Biochemist: What does the starting design look like, and how does it sit on the probable chemoreceptor glutamine deamidase CheD from Methanonatronarchaeia?

Target: MKIYSDRDDIGKDKEEINVGIGEYHISKNGKTLKTNGLGSCVGIAIYDTEKNNAGLLHAMLPSFEDSKDENTGKYVDTGIEELVGKLKEEGSEHRNLEAKVVGGSNMFDFSGENGTIGERNIKAAREKLQELNIPLIKEDTGGDYGRSIKLNPGSWDIEIKSVKKGVREI

Starting binder: QDIYEELNKDLSPEELKELLKSYISDPKKRKIIDENVEKIYEMAEKAKSKELRKATLVDFFLKVKYN

Predicted structure:
Amino acid sequence: MKIYSDRDDIGKDKEEINVGIGEYHISKNGKTLKTNGLGSCVGIAIYDTEKNNAGLLHAMLPSFEDSKDENTGKYVDTGIEELVGKLKEEGSEHRNLEAKVVGGSNMFDFSGENGTIGERNIKAAREKLQELNIPLIKEDTGGDYGRSIKLNPGSWDIEIKSVKKGVREI
Amino acid sequence: QDIYEELNKDLSPEELKELLKSYISDPKKRKIIDENVEKIYEMAEKAKSKELRKATLVDFFLKVKYN
């Protein structure tokens, strides 16, 4: 049972940017960024504490390993690098960037094996953000349930919706 | 050739199984698909939106293919 109400009402189209799986998008005009269905994938928000600029990435895999794959937004490492680059192109200063990370759950238990793709995505996000000296301010990661999120402009709170945990903010 | 777009389609359980296997040749992983695809299909069909249905199927694919 999903706990989300239908969020596709009329007001949504003017004020929200939907970030699809393996994508990233920037908000410069105070529009909400949202992404749905974070299971093993991680949602990575990077925002400018001094300007009304932010980005949201919905990454699926921890690292870019094969030059045949041209979609860099699929990967945590290259997705974060590109998102930071885009924010800086739009006038953000690196020292003003902060991050929040959501997702990386394990909703399916096959054969009882350990070491999930969700855990590797979380680790990759933490490591890349630390490498880039971008503070990871909050995270809501792991568990066995899916999440959908909205990154609210101005405060940069993340509203998190999930079947098991209801609605909360970080 | 993008599985993530093919997962948007209205697939039967057998069509889903064959689609996943077209991207996964490892016999152990194919066995995981055989054993779980019906359950995953049922979870996906209970999703409140097409977007959440796709997310469920993508999550299953990623876990099977990448561990």
């Amino acid at each position: 049972m999903k706990i989300y109400s239908d969020r596709d009402d009329i007001g949504k189209d003017k004020e929200e940017i939907n970030v699809g799986i393996g994508e990233y998008h920037i908000s410069k005009n105070g529009k909400t960024l949202k992404t749905n269905g974070l299971g093993s994938c991680v949602g990575i928000a990077i925002y400018d504490t001094e300007k009304n600029n932010a980005g949201l990435l919905h990454a699926m895999l921890p690292s870019f390993e094969d030059s045949k794959d041209e979609n860099t937004g699929k990967y945590v490492d290259t997705g974060i690098e590109e998102l930071v680059g885009k924010l800086k192109e739009e006038g953000s200063e690196h020292r003003n960037l902060e991050a929040k990370v959501v997702g990386g759950s394990n909703m399916f238990d096959f054969s009882g094996e350990n070491g999930t793709i969700g855990e590797r995505n979380i680790k990759a996000a933490r490591e890349k953000l630390q490498e880039l000296n971008i503070p990871l301010i909050k995270e809501d990661t792991g568990g066995d349930y899916g999440r959908s999120i909205k990154l609210n402009p101005g405060s940069w709170d993340i509203e998190i919706k999930s079947v098991k945990k209801g609605v909360r903010e970080i | 050739q993008d599985i993530y777009e093919e997962l948007n389609k209205d697939l039967s359980p057998e069509e889903l199984k064959e689609l996943l296997k077209s991207y996964i040749s490892d016999p152990k992983k194919r066995k995981i698909i055989d054993e779980n695809v019906e359950k995953i299909y049922e979870m996906a069909e209970k999703a409140k939106s097409k977007e959440l249905r796709k997310a469920t199927l993508v999550d299953f694919f990623l876990k099977v293919k990448y561990n």

Structural biologist: Every structure and binding outcome here is a prediction, with no affinity measurement behind it. This 67-residue minibinder lays its fourth helix across a site made largely of loops. Its Glu51 hydrogen-bonds to target Asn18 and Asn36, and its Asp59 to Ser40. Binder Ile32, Ile40, Met43, Phe60 and Val64 gather around the target's Phe108 and Phe110, while binder Tyr4, Leu62 and Tyr66 cover the patch around Met60 and Leu61.

Biochemist: What does the first trial, threonine in place of Ser12, do?

Structural biologist: It is predicted to be advantageous and becomes the incumbent, the design carried forward. Neither residue keeps steady contact with the target from this loop, so the interface doesn't explain the gain.

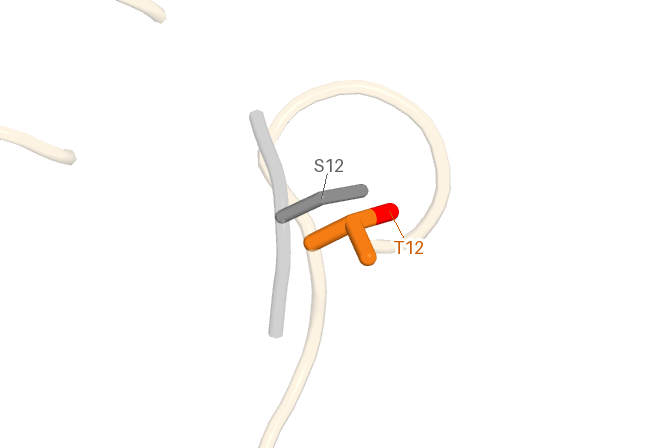
Threonine in place of Ser12, with no target residue near enough to draw; close-ups show old side chains gray, new ones orange and target residues blue. Dashes in these pictures mark polar contacts in a single prediction; the text goes by what most predictions agree on, which may be fewer bonds.

Biochemist: And glutamate in place of Lys63, on the fourth helix?

Structural biologist: That ranks lower. Lysine hydrogen-bonds to target Ser40 and the Ser105 backbone, and touches Asn106 and Phe108. Glutamate instead meets Phe110, Thr116 and Ile117. The binder shifts, gaining some contacts but losing Glu51's hydrogen bonds and the salt bridge from its Asp2 to target Lys74, which may be the real cost.

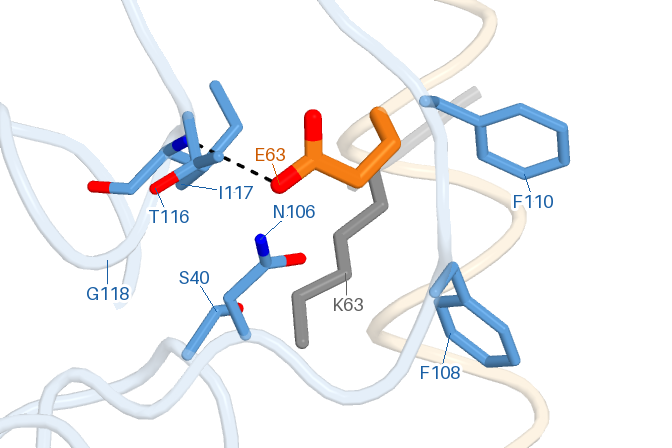
Glutamate in place of Lys63, with target Ser40, Phe108, Phe110 and Ile117.

Biochemist: What about arginine in place of Glu51?

Structural biologist: The modelled interaction gets weaker. Arginine keeps a hydrogen bond to target Asn18, but loses Asn36 and brings positive charge near target Lys34, both plausible penalties. Binder Lys63 also lets go of the Ser105 backbone.

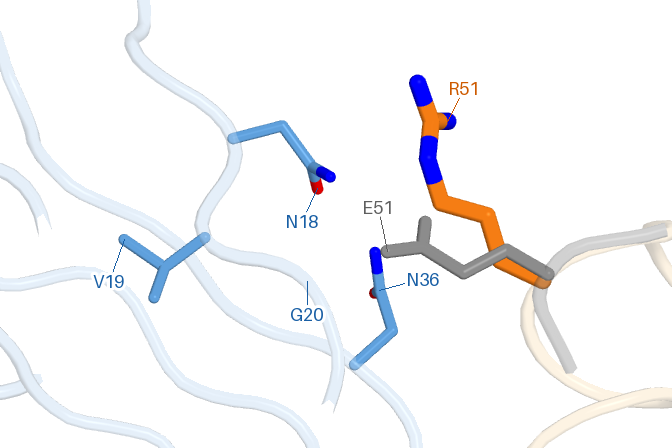
Arginine in place of Glu51, with target Asn18 and Asn36.

Biochemist: Proline in place of Lys63?

Structural biologist: It ranks higher, so the incumbent now carries Thr12 and Pro63. Lysine's hydrogen bonds give way to nonpolar contact with target Ile117, so they appear dispensable. Proline usually disrupts helices, but this close to the chain's end a compact ring may fit at little cost.

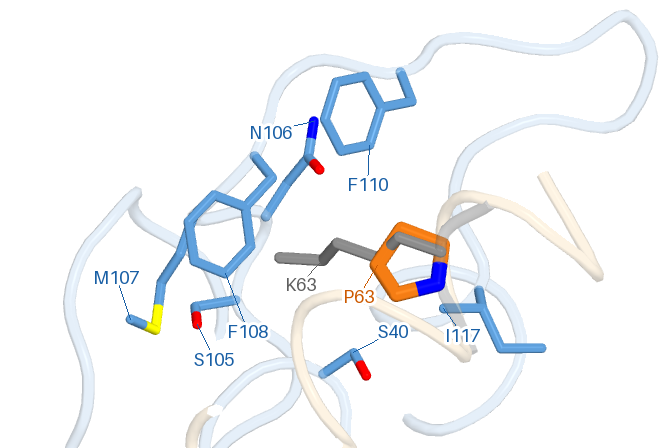
Proline in place of Lys63, with target Ser40, Ser105, Phe108 and Ile117.

Biochemist: With that proline present, how does arginine in place of Glu51 fare?

Structural biologist: It is predicted to be severely damaging. The pose changes, and arginine has no lasting target contact where glutamate held Asn18 and Asn36. Both backgrounds suggest that the shorter, acidic side chain suits these amides better.

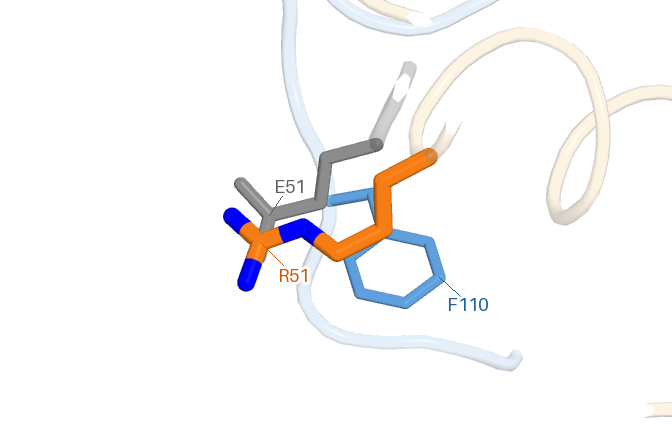
Arginine in place of Glu51, with the old binder laid onto the new pose and target Phe110 drawn.

Biochemist: On the first helix, what about arginine in place of Tyr4?

Structural biologist: This ranks far lower, with no reliable placement of the binder. Tyrosine rests against target Met60 and Lys74, and a flexible, charged chain probably replaces its flat ring poorly.

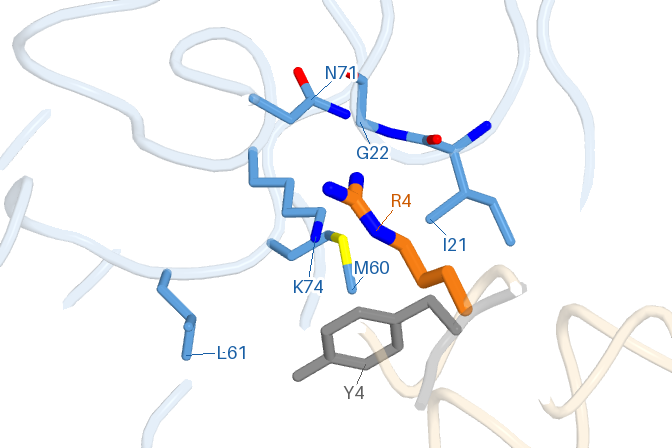
Arginine in place of Tyr4, laid onto the incumbent's pose near target Met60 and Lys74.

Biochemist: And the opposite charge, aspartate in place of Tyr4?

Structural biologist: The modelled interaction again gets much weaker, and the pose is uncertain. Aspartate could in principle pair with target Lys74, but with both charges faring badly, the ring's nonpolar surface seems to be what counts.

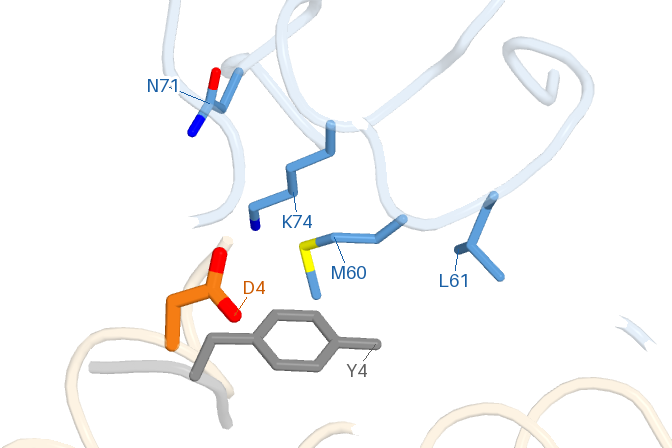
Aspartate in place of Tyr4, laid onto the incumbent's pose near target Met60 and Lys74.

Biochemist: Valine in place of Ile32, on the third helix?

Structural biologist: That mutation is predicted to be highly damaging, leaving no trustworthy arrangement. Isoleucine leans on target Phe110. Valine is just one carbon smaller, so the fit may be exacting, though that contact alone hardly explains so large a drop.

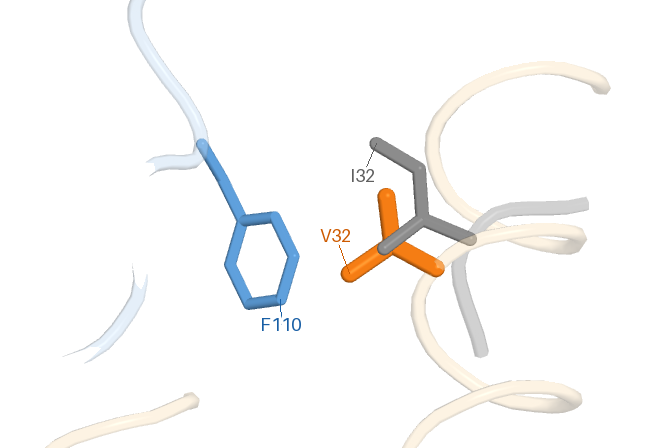
Valine in place of Ile32, laid onto the incumbent's pose near target Phe110.

Biochemist: Back on the fourth helix, serine in place of Asp59?

Structural biologist: It ranks far below the incumbent, and the docking is unresolved. Aspartate lies against target Gly39 and hydrogen-bonds to the Ser40 backbone. Serine is polar too, but probably lacks the reach and charge to grip that loop.

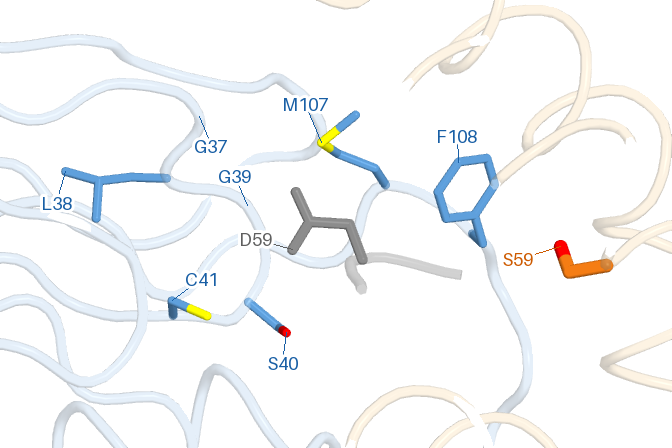
Serine in place of Asp59, laid onto the incumbent's pose near target Gly39 and Ser40.

Biochemist: What happens with serine in place of Val58?

Structural biologist: The modelled interaction weakens sharply, with no dependable pose. Valine only grazes target Ile21, Cys41 and Met60, so its contacts explain little. A hydroxyl may be unwelcome in those nonpolar surroundings.

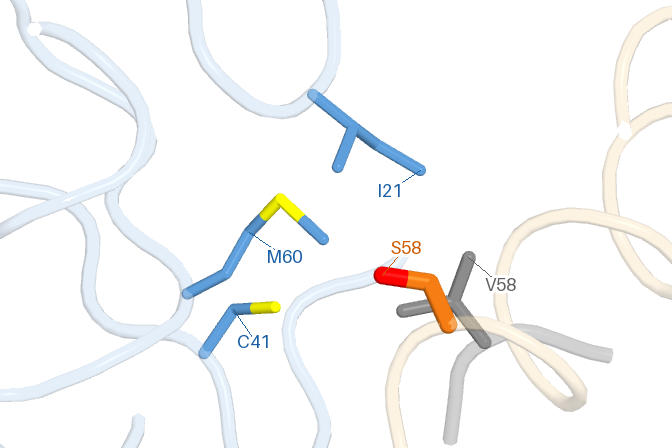
Serine in place of Val58, laid onto the incumbent's pose near target Ile21, Cys41 and Met60.

Biochemist: And leucine in place of Asp59?

Structural biologist: It ranks much lower, and the binder finds no convincing position. Leucine is about aspartate's shape, but its side chain cannot hydrogen-bond to the target's Ser40 backbone. Taken with serine, that points to a need for the carboxylate.

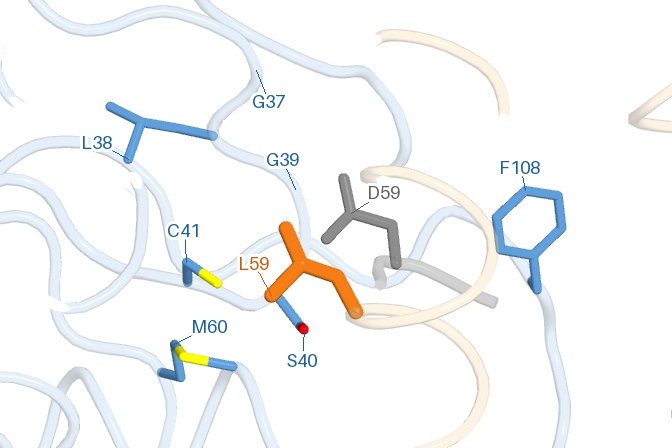
Leucine in place of Asp59, laid onto the incumbent's pose near target Gly39 and Ser40.

Biochemist: Serine in place of Lys54?

Structural biologist: The prediction is that this is very damaging. Lysine lies along target Ile21, which serine scarcely reaches, and binder Glu51 loses its hydrogen bond to Asn36. The lysine's long hydrocarbon stem probably serves as packing surface.

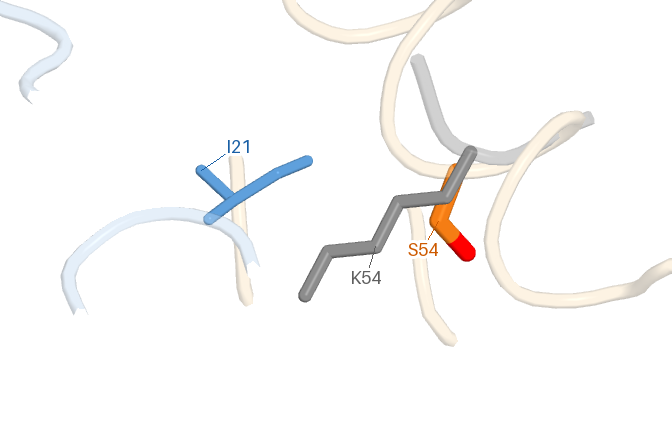
Serine in place of Lys54, with target Ile21.

Biochemist: Near the chain's end, methionine in place of Tyr66?

Structural biologist: The modelled interaction is far weaker, and its geometry unclear. Tyrosine contacts target Leu61 and Ile117, while its backbone hydrogen-bonds to Arg120. Methionine retains that backbone and is hydrophobic, so the missing piece is likely the broad, rigid ring.

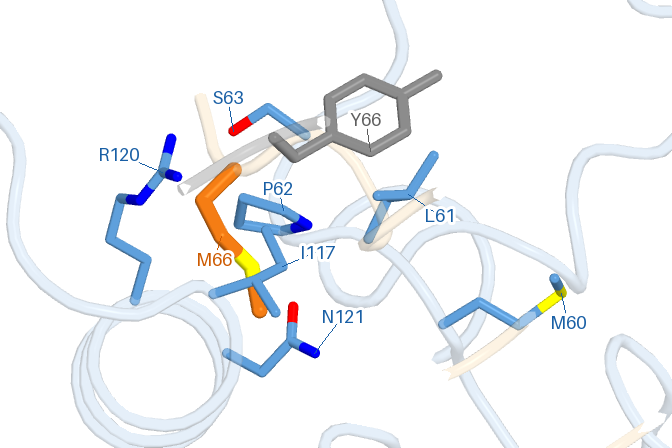
Methionine in place of Tyr66, laid onto the incumbent's pose near target Leu61, Ile117 and Arg120.

Biochemist: How about tyrosine in place of Ile32?

Structural biologist: It ranks far lower, without a credible docked structure. Tyrosine might stack with target Phe110, but could equally crowd it. Since smaller and larger replacements both fare badly, isoleucine's particular shape seems to matter.

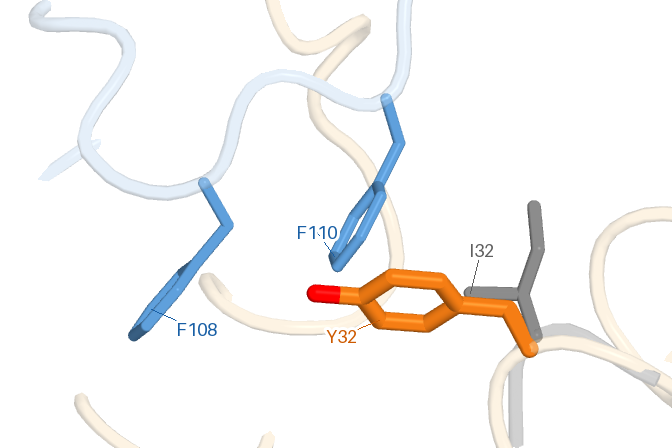
Tyrosine in place of Ile32, laid onto the incumbent's pose near target Phe108 and Phe110.

Biochemist: Tryptophan in place of Ala55?

Structural biologist: That is predicted to be damaging. Alanine sits against target Gly37. Tryptophan also reaches Ile21, Asn36 and His58, but binder Glu51 loses its hydrogen bond to Asn36. The added bulk may disturb more than it contributes.

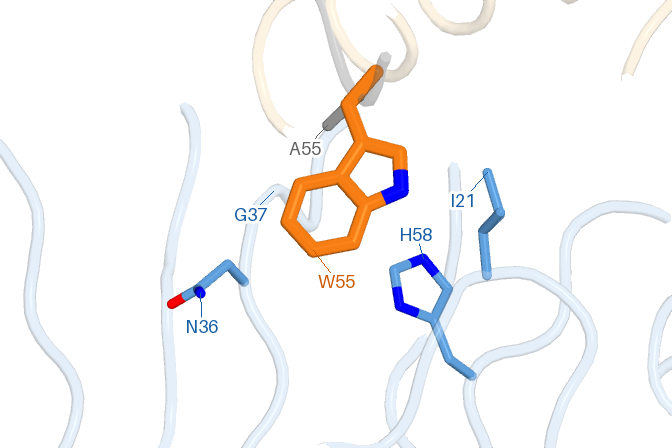
Tryptophan in place of Ala55, with target Ile21, Asn36, Gly37 and His58.

Biochemist: What does isoleucine in place of Phe60 do?

Structural biologist: The modelled interaction gets much weaker, and no pose is well supported. Phenylalanine touches both target Phe108 and Phe110, which a shorter, branched side chain probably cannot span.

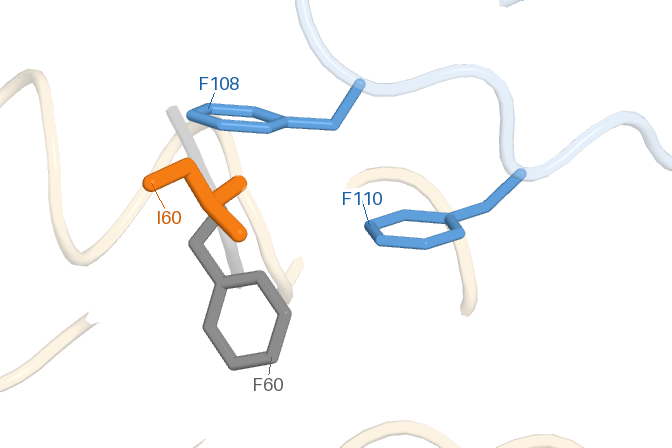
Isoleucine in place of Phe60, laid onto the incumbent's pose near target Phe108 and Phe110.

Biochemist: And tryptophan in place of Pro63?

Structural biologist: This ranks far lower. Tryptophan meets target Phe110 where proline met Ile117, and the binder moves. New contacts form, including binder Lys48 with target Val163, but Ile32 leaves Phe110, Glu51 releases Asn18, and the Asp2 salt bridge breaks. As with glutamate here, the displacement seems costly.

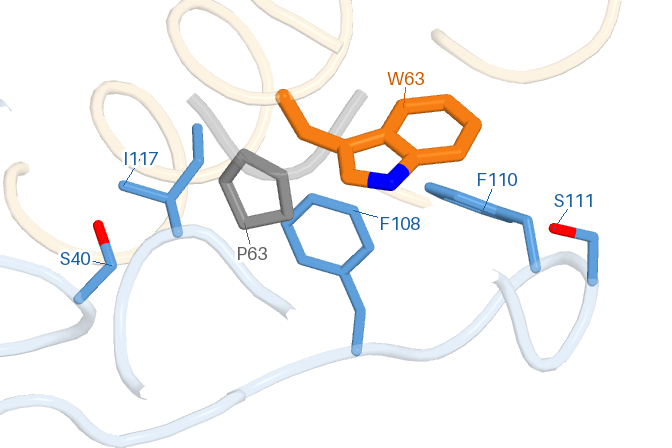
Tryptophan in place of Pro63, with target Phe108, Phe110 and Ile117.

Biochemist: Proline in place of Ala55?

Structural biologist: It is predicted to be heavily damaging, with the binder's position left in doubt. Unlike position 63, this one lies deeper within the helix, where proline likely distorts the stretch facing target Gly37.

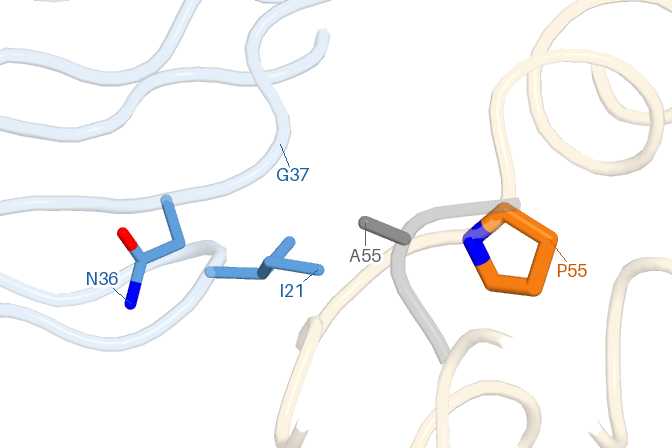
Proline in place of Ala55, laid onto the incumbent's pose near target Ile21, Asn36 and Gly37.

Biochemist: Which design comes out best overall?

Structural biologist: The one with threonine in place of Ser12 and proline in place of Lys63. It ranks far higher than the start, and its interface is confidently predicted.

Final binder: QDIYEELNKDLTPEELKELLKSYISDPKKRKIIDENVEKIYEMAEKAKSKELRKATLVDFFLPVKYN

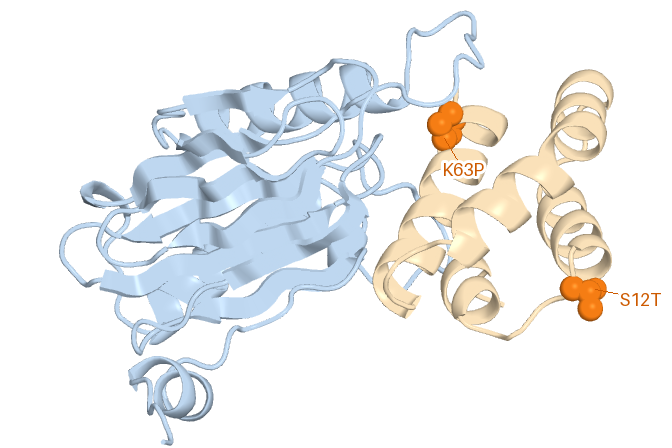
The whole final complex, with the target pale blue, the binder pale orange and the changed side chains as orange spheres.

Biochemist: So what does this target want from a binder?

Structural biologist: The predictions favor closely fitted nonpolar surfaces: binder Ile32 and Phe60 against the target's Phe108 and Phe110 loop, Tyr4 against Met60 and Lys74, Tyr66 against Leu61 and Ile117, and Val58 and the stem of Lys54 near Ile21. They also favor carboxylates at binder 51, for target Asn18 and Asn36, and at 59, for the Ser40 backbone. Small side chains suit 55 and 63, alanine at the first and proline at the second. The things to avoid are replacing the aromatic rings, resizing Ile32, removing either carboxylate, shortening 54 or 58 to serine, placing proline at 55 or glutamate at 63, and adding bulk that wins new contacts at the expense of existing ones.